The binder covers a mostly helical patch on a DUF3368 domain-containing protein from Spirosomataceae, where nonpolar side chains lie beside lysines and an arginine. It is a 67-residue minibinder that meets this surface with its second helix. All the structures and outcomes here are model predictions, and none has been checked at the bench.

Target sequence: MPEVLVVSDTSSIILLDKIGEIEILNKCFDKVYTTPIVAREFGISLPVWITVQETRNKIQQEKLNAIMDAGEASVLALASELGECYVLIDDNKARRYAEAVSQKYVGTLGLILRAKRLGVISTVRPLLEKIKKTDFWASESLYELILEEAGE

Starting binder: GPSAEEILEKAIKEVKEGNLSKKEVMELAGFIKVLVEENSEDEEVKDESFKELLKEFNSLVEERMSQ

Co-folded model of the target and the binder:
């Protein structure tokens, strides 16, 4: 079976750490990558199972950085080098780019739904309640959609 | 740095030169799409000459992606 890879951005790692659920990444994906820029922005040691990998195509990364944050640019640039993978991003600008280039992506709430569908967690509602207590923003309609898709 | 129009003109030239792979053309198109969206209130982007360049660019991309 093919490996399922993800490249994660700063805000997603920070949020998962804040709610005590960073291990969801490791359980939902076969390999978890990020970039040196993201690792630096996170500011403390990352779990050892997150591979920090430098992009080879610095020109593409710098071009993207002209229209989005450096962390997001590095993550999208790395994803383009890894072949089939997901990018974990919540920022609308980065998502629009991913869509335009047919790069698969998942958001934080989508990751929680994936975790339930994979049997990593039994219910999404307790995690959604933790997320609501952070500064993470999502519309109520999105929370309702996640609950509906989860059958909760 | 370069203006949105200069960036778009360079992008048109790069696609016309024919040296970009389909993946590279798609990435360039995605970059231009986001650039335009983020600068949509800019008078340069609203200008008719810019809109004509954007139409030309999108046509070139469609042509290349259909091959």
């Amino acid at each position: 079976m093919p490996e399922v890879l993800v490249v994660s951005d700063t805000s997603s790692i920070i949020l998962l750490d804040k709610i005590g659920e960073i291990e969801i990444l490791n359980k939902c994906f076969d390999k978890v990558y990020t970039t040196p820029i993201v690792a630096r922005e996170f500011g403390i040691s990352l779990p050892v199972w997150i591979t920090v990998q430098e992009t080879r195509n610095k020109i593409q990364q710098e071009k993207l950085n002209a229209i989005m944050d450096a962390g997001e640019a590095s993550v999208l640039a790395l994803a383009s080098e890894l072949g089939e993978c997901y990018v974990l991003i919540d920022d609308n600008k980065a998502r629009r780019y991913a869509e335009a280039v047919s790069q698969k992506y998942v958001g934080t709430l989508g990751l929680i739904l994936r975790a339930k569908r994979l049997g990593v967690i039994s219910t999404v509602r307790p995690l959604l309640e933790k997320i609501k207590k952070t500064d993470f923003w999502a519309s109520e309609s999105l929370y309702e959609l996640i609950l509906e898709e989860a059958g909760e | 740095g370069p203006s949105a129009e200069e960036i778009l003109e360079k992008a048109i030239k790069e696609v016309k030169e024919g040296n970009l792979s389909k993946k590279e053309v798609m990435e360039l198109a995605g970059f231009i799409k986001v650039l335009v969206e983020e600068n949509s209130e800019d008078e340069e982007v609203k200008d008719e000459s810019f809109k004509e360049l954007l139409k030309e660019f999108n046509s070139l991309v469609e042509e290349r992606m259909s091959q």

At the outset, binder F31, V34 and L35 gather around target I67, and M26 rests on target V101. Binder K23 hydrogen-bonds to the backbone of target S80, while E37 and E38 form salt bridges with target R96, and E38 also with K93. Substitutions always refer to the binder, and each step builds on the best design so far.

The first step is E27S, which is predicted to bind worse than the starting design. Binder E27 only grazes target Q60, S80, Y97 and V101, yet with serine there the model cannot place the binder reliably. Such light contacts don't explain the loss.

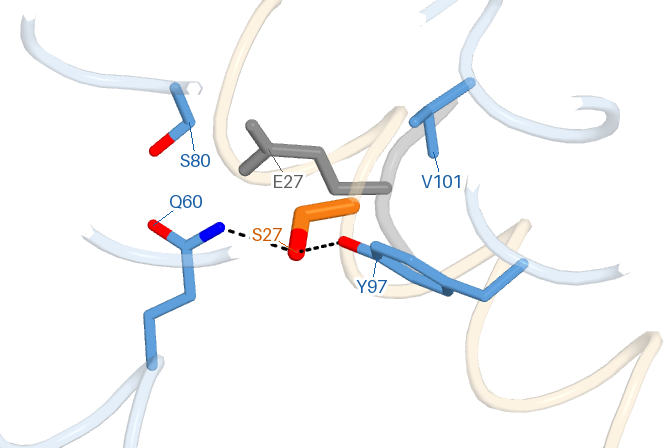
E27S near target Q60, S80, Y97 and V101, with the old side chain gray, the new one orange and target residues blue. Only one of the repeated predictions is pictured each time, with dashes for its possible hydrogen bonds; a bond that most other predictions lack is treated as absent in the text.

With E27Y+G30F, the predicted hold on the target is far looser than at the start, and no dependable pose emerges. Binder G30 lies just off target Y97, A100 and V101, so two new aromatic rings may be more than this stretch can fit.

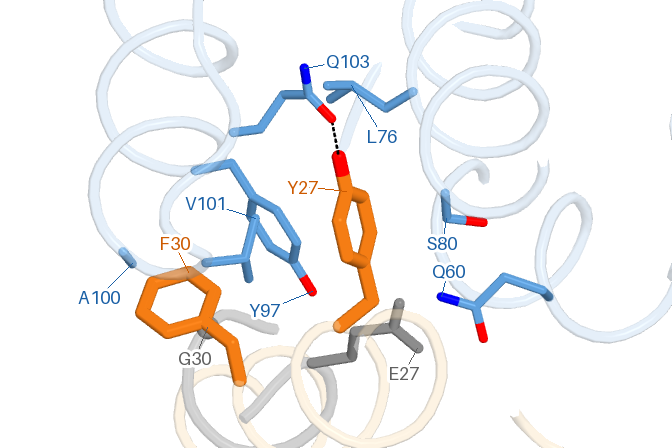
E27Y+G30F with target Q60, S80, Y97, A100 and V101.

Predicted binding after E27K+E38Y is far worse than the starting design's, and the placement is uncertain. The pair removes the salt bridges from binder E38 and adds a positive charge facing an already basic surface, but the two effects can't be separated.

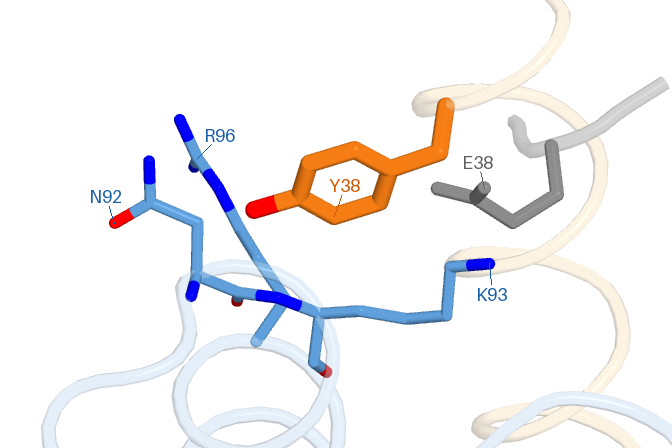
E38Y beside target N92, K93 and R96.

Versus the start, E27L+E37D+E38Q is expected to bind far worse, again without a settled pose. Aspartate has less reach toward target R96 than glutamate, and glutamine has no charge to pair with it. Either could matter, as could losing binder E27.

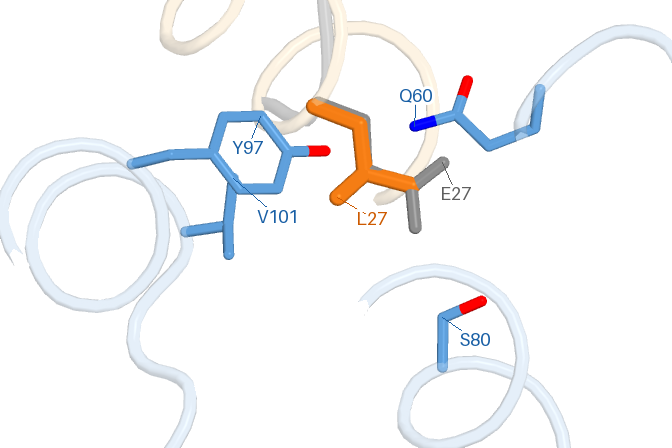
E27L laid onto the earlier pose, near target Q60, S80, Y97 and V101.

K23S+M26I gives a far looser modelled hold than the start, with no clear docking position. Serine is probably too short to reach the backbone of target S80, and branched isoleucine may not lie against target V101 as flexible methionine does.

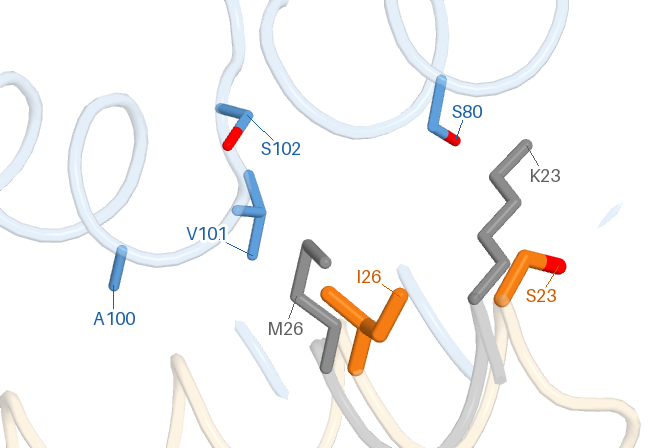
K23S+M26I with target S80, A100, V101 and S102.

Binding after E37R alone is predicted to be far worse than the start's. A salt bridge partner for target R96 becomes another arginine, and the model no longer settles on a pose. Charge repulsion is the likely reason.

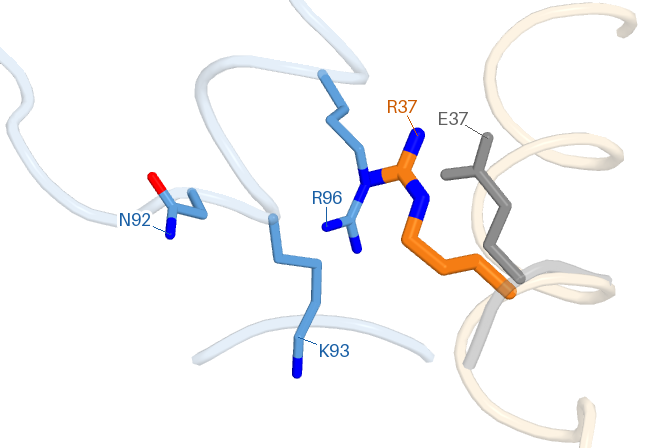
E37R laid onto the earlier pose, beside target N92, K93 and R96.

Against the starting design, L28Y+E37K+E38Q is predicted to bind worse, and its position is unresolved. Both acids facing target K93 and R96 are gone, one replaced by a positive charge. Binder L28 only brushes target K63, so the tyrosine's part is unclear.

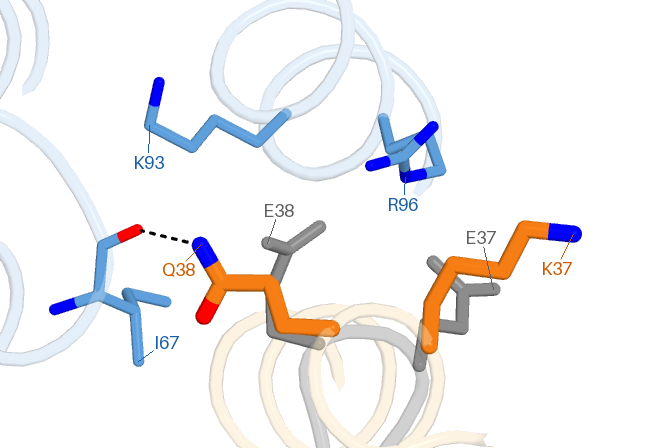
E37K+E38Q with target I67, K93 and R96.

The V34Q variant's computed hold is looser than the start's, with no trustworthy pose. Binder V34 nestles among target I67, K93, R96 and Y97, a spot that seems to suit a compact nonpolar group better than a longer polar one.

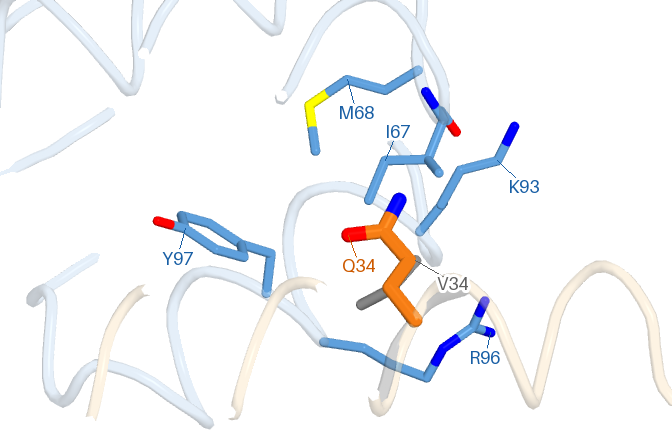
V34Q laid onto the earlier pose, among target I67, M68, K93, R96 and Y97.

After A11L+I32F+V36I+E38D, predicted binding is worse than the start's and the placement is unreliable. Of these positions, only 38 steadily touches the target, at K93 and R96. Shortening that acid may strain its salt bridges, or the other substitutions may disturb the binder's own packing.

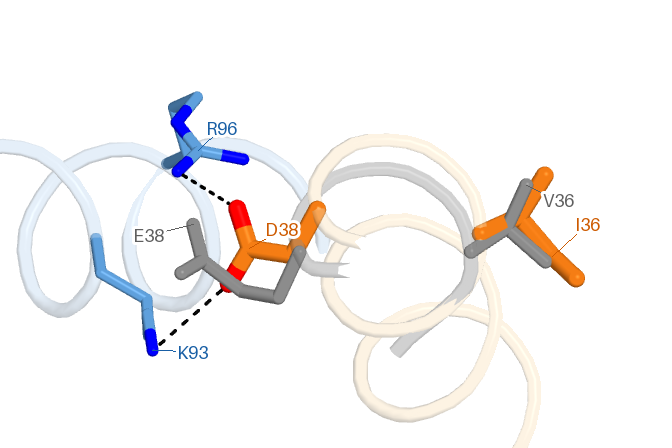
V36I+E38D with target K93 and R96.

Versus the start, N19D+M26K is predicted to bind better. Binder K26 keeps the contact with target V101 and adds a hydrogen bond to S102, as a long carbon chain with a polar tip can. That plausibly explains the gain, though D19, in a loop with no steady target contact, could contribute. This becomes the best design so far.

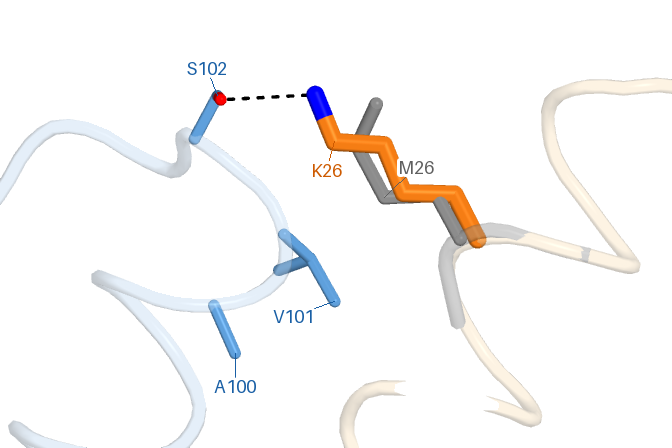
M26K beside target A100, V101 and S102.

Judged against that design, K33I+V34D+L35F has a far looser predicted hold and no reliable pose. Burying aspartate where binder V34 meets target I67 and Y97 is a likely cost, though the neighboring substitutions aren't tested separately.

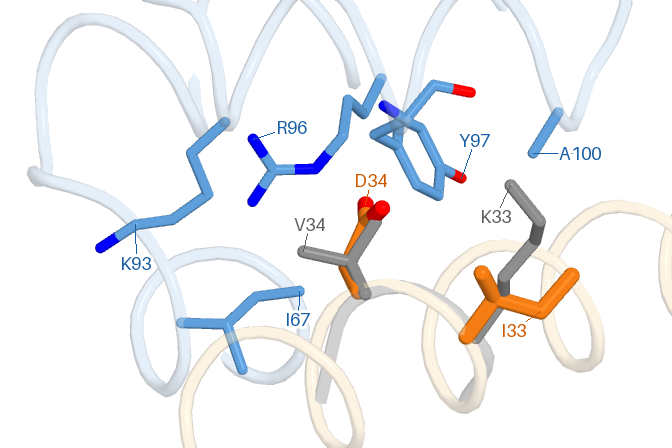
K33I+V34D laid onto the earlier pose, with target I67, K93, R96, Y97 and A100.

Predicted binding after E38Y is better than that of the best design so far. The tyrosine gives up a salt bridge to target R96 and lies against both K93 and R96, whose long side chains can accommodate a ring. Elsewhere, binder E27 gains a hydrogen bond to target S80, K23 loses its packing there, and K33 comes close to the like-charged R96. The substitution is kept, and it suggests that the earlier E27K+E38Y loss reflects K27 or the different background.

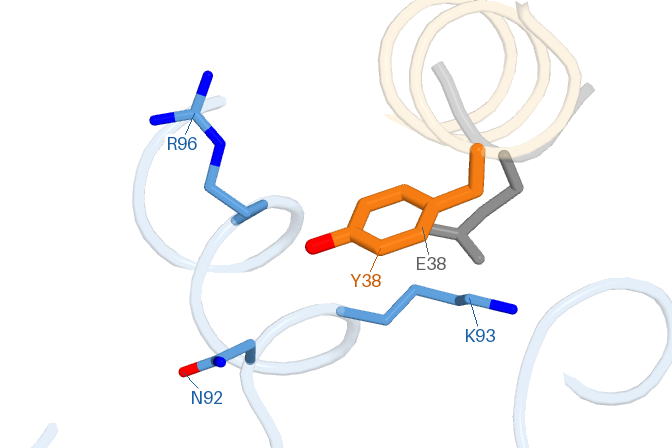
E38Y beside target N92, K93 and R96.

Versus this new best, E27N+F31Y+K33R+E37Y is expected to bind far worse, with no stable placement. It removes binder E37's salt bridge while keeping a positive charge near target R96. It also alters the hydrogen-bonding residue at target S80 and adds a hydroxyl to the ring against K63 and I67, so no single cause stands out.

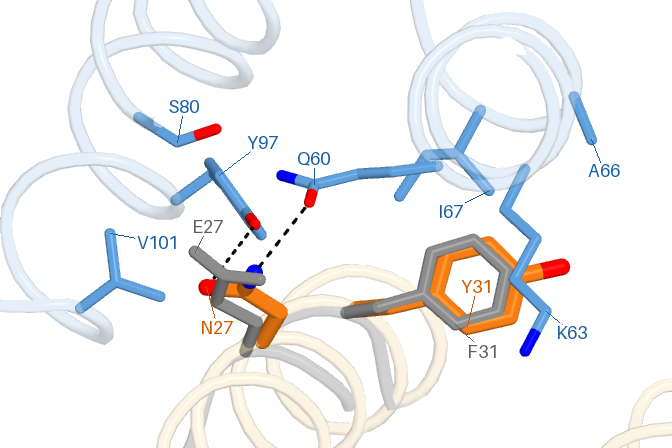
E27N+F31Y with target Q60, K63, A66, I67, S80 and Y97.

With E5L+L35F+Y38N, the modelled hold is firmer than that of the best design so far. Binder N38 hydrogen-bonds to the backbone of target I67 while still touching K93, F35 takes over leucine's contact with I67, and L5 stays off the interface. Binder K23 packs against target S80 again and K33 moves away from R96, while E27's hydrogen bond and L28's contact with target K63 go. All three substitutions carry forward and share the credit.

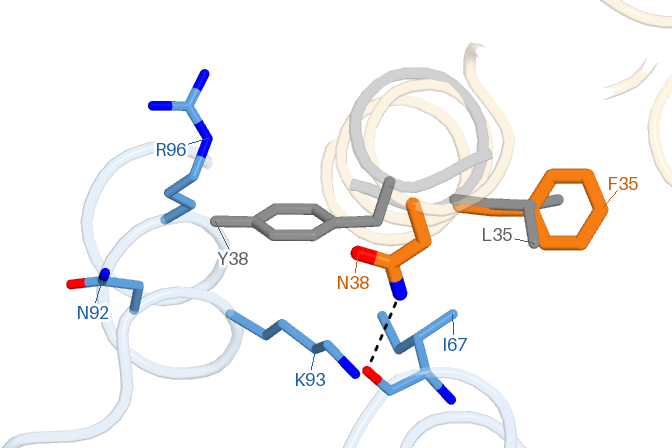
L35F+Y38N with target I67, N92, K93 and R96.

After K26Y+V34E+E37D, predicted binding is far worse than that of the best design so far, and the binder adopts a different pose. Binder Y26 leaves target V101 and S102 for N92 and R96, and D37 loses the salt bridge and only skims target K104. Binder E34 pairs with target R95 and contacts Y105, V106 and the G107 backbone, perhaps because a charge fits poorly in valine's old site.

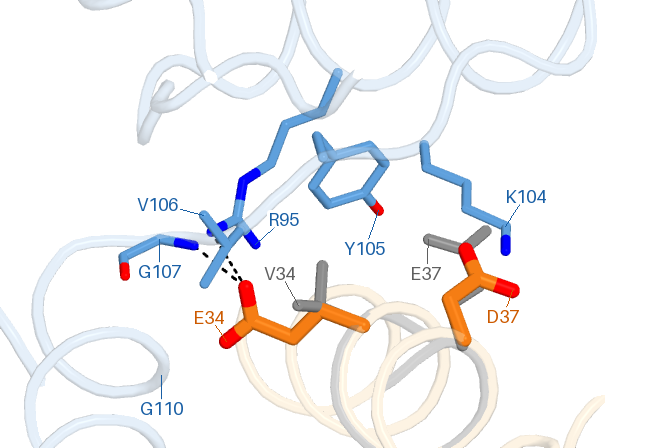
V34E+E37D with the old binder laid onto the new pose, near target R95, K104, Y105, V106 and G107.

Versus the best design so far, K26Q+G30A+K33L+D47S is predicted to bind better. Binder Q26 keeps the contacts with target V101 and S102 and adds a hydrogen bond to the A100 backbone. The methyl of binder A30 fills space against target Y97 and A100, and L33 rests on target R96 without lysine's positive charge. Binder S47 is in a loop with no steady target contact. The whole set is kept.

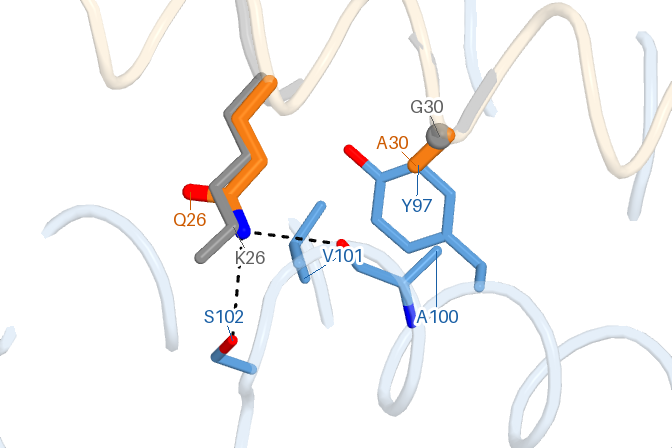
K26Q+G30A with target Y97, A100, V101 and S102.

Judged against that design, Q26R+A30G+L33K has a far looser predicted hold. Binder R26 still touches target V101 but makes neither hydrogen bond, while G30 and K33 fall back to glancing contacts. This supports the value of the three positions together, without ranking them.

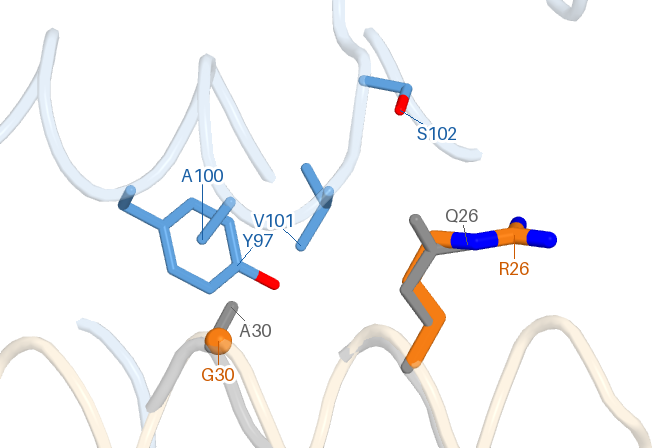
Q26R+A30G with target Y97, A100, V101 and S102.

Predicted binding after K23S is worse than that of the best design so far. Serine loses both the packing and the backbone hydrogen bond at target S80, and binder E14's salt bridge to target K63 also disappears. Lysine's reach seems to help anchor this end of the helix.

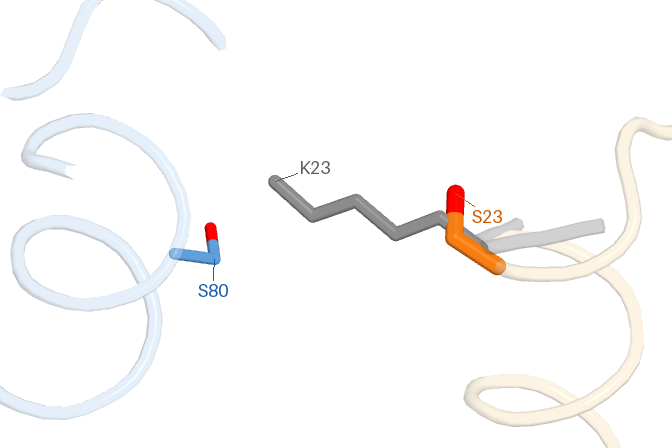
K23S beside target S80.

The best design overall carries E5L+N19D+M26Q+G30A+K33L+L35F+E38N+D47S. It is predicted to bind far better than the start, and its interface is modelled with confidence.

Final binder: GPSALEILEKAIKEVKEGDLSKKEVQELAAFILVFVENNSEDEEVKSESFKELLKEFNSLVEERMSQ

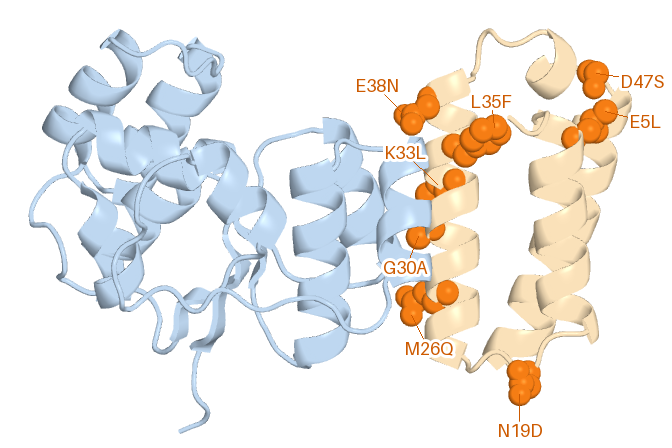
The final complex, with the target pale blue, the binder pale orange and side chains that differ from the start as orange spheres.

For this target, the predictions favor a helix with a nonpolar center: binder F31, V34 and F35 around target I67, a small A30 against target Y97 and A100, and L33 along target R96. Around that center they favor polar side chains that reach specific partners, with binder K23 at target S80, Q26 at A100 and S102, E37 at R96 and E14 at K63. Position 38 needs no charge, since tyrosine and asparagine both appear in improved designs, with asparagine reaching the target I67 backbone.

The predictions argue against a polar or charged residue at binder position 34, a positive charge at 37 and serine at 23. A bulky ring at 30 is also suspect, though it is only tried in combination. Binder E27 is best left alone, because every variant that replaces it fares worse despite its light contacts.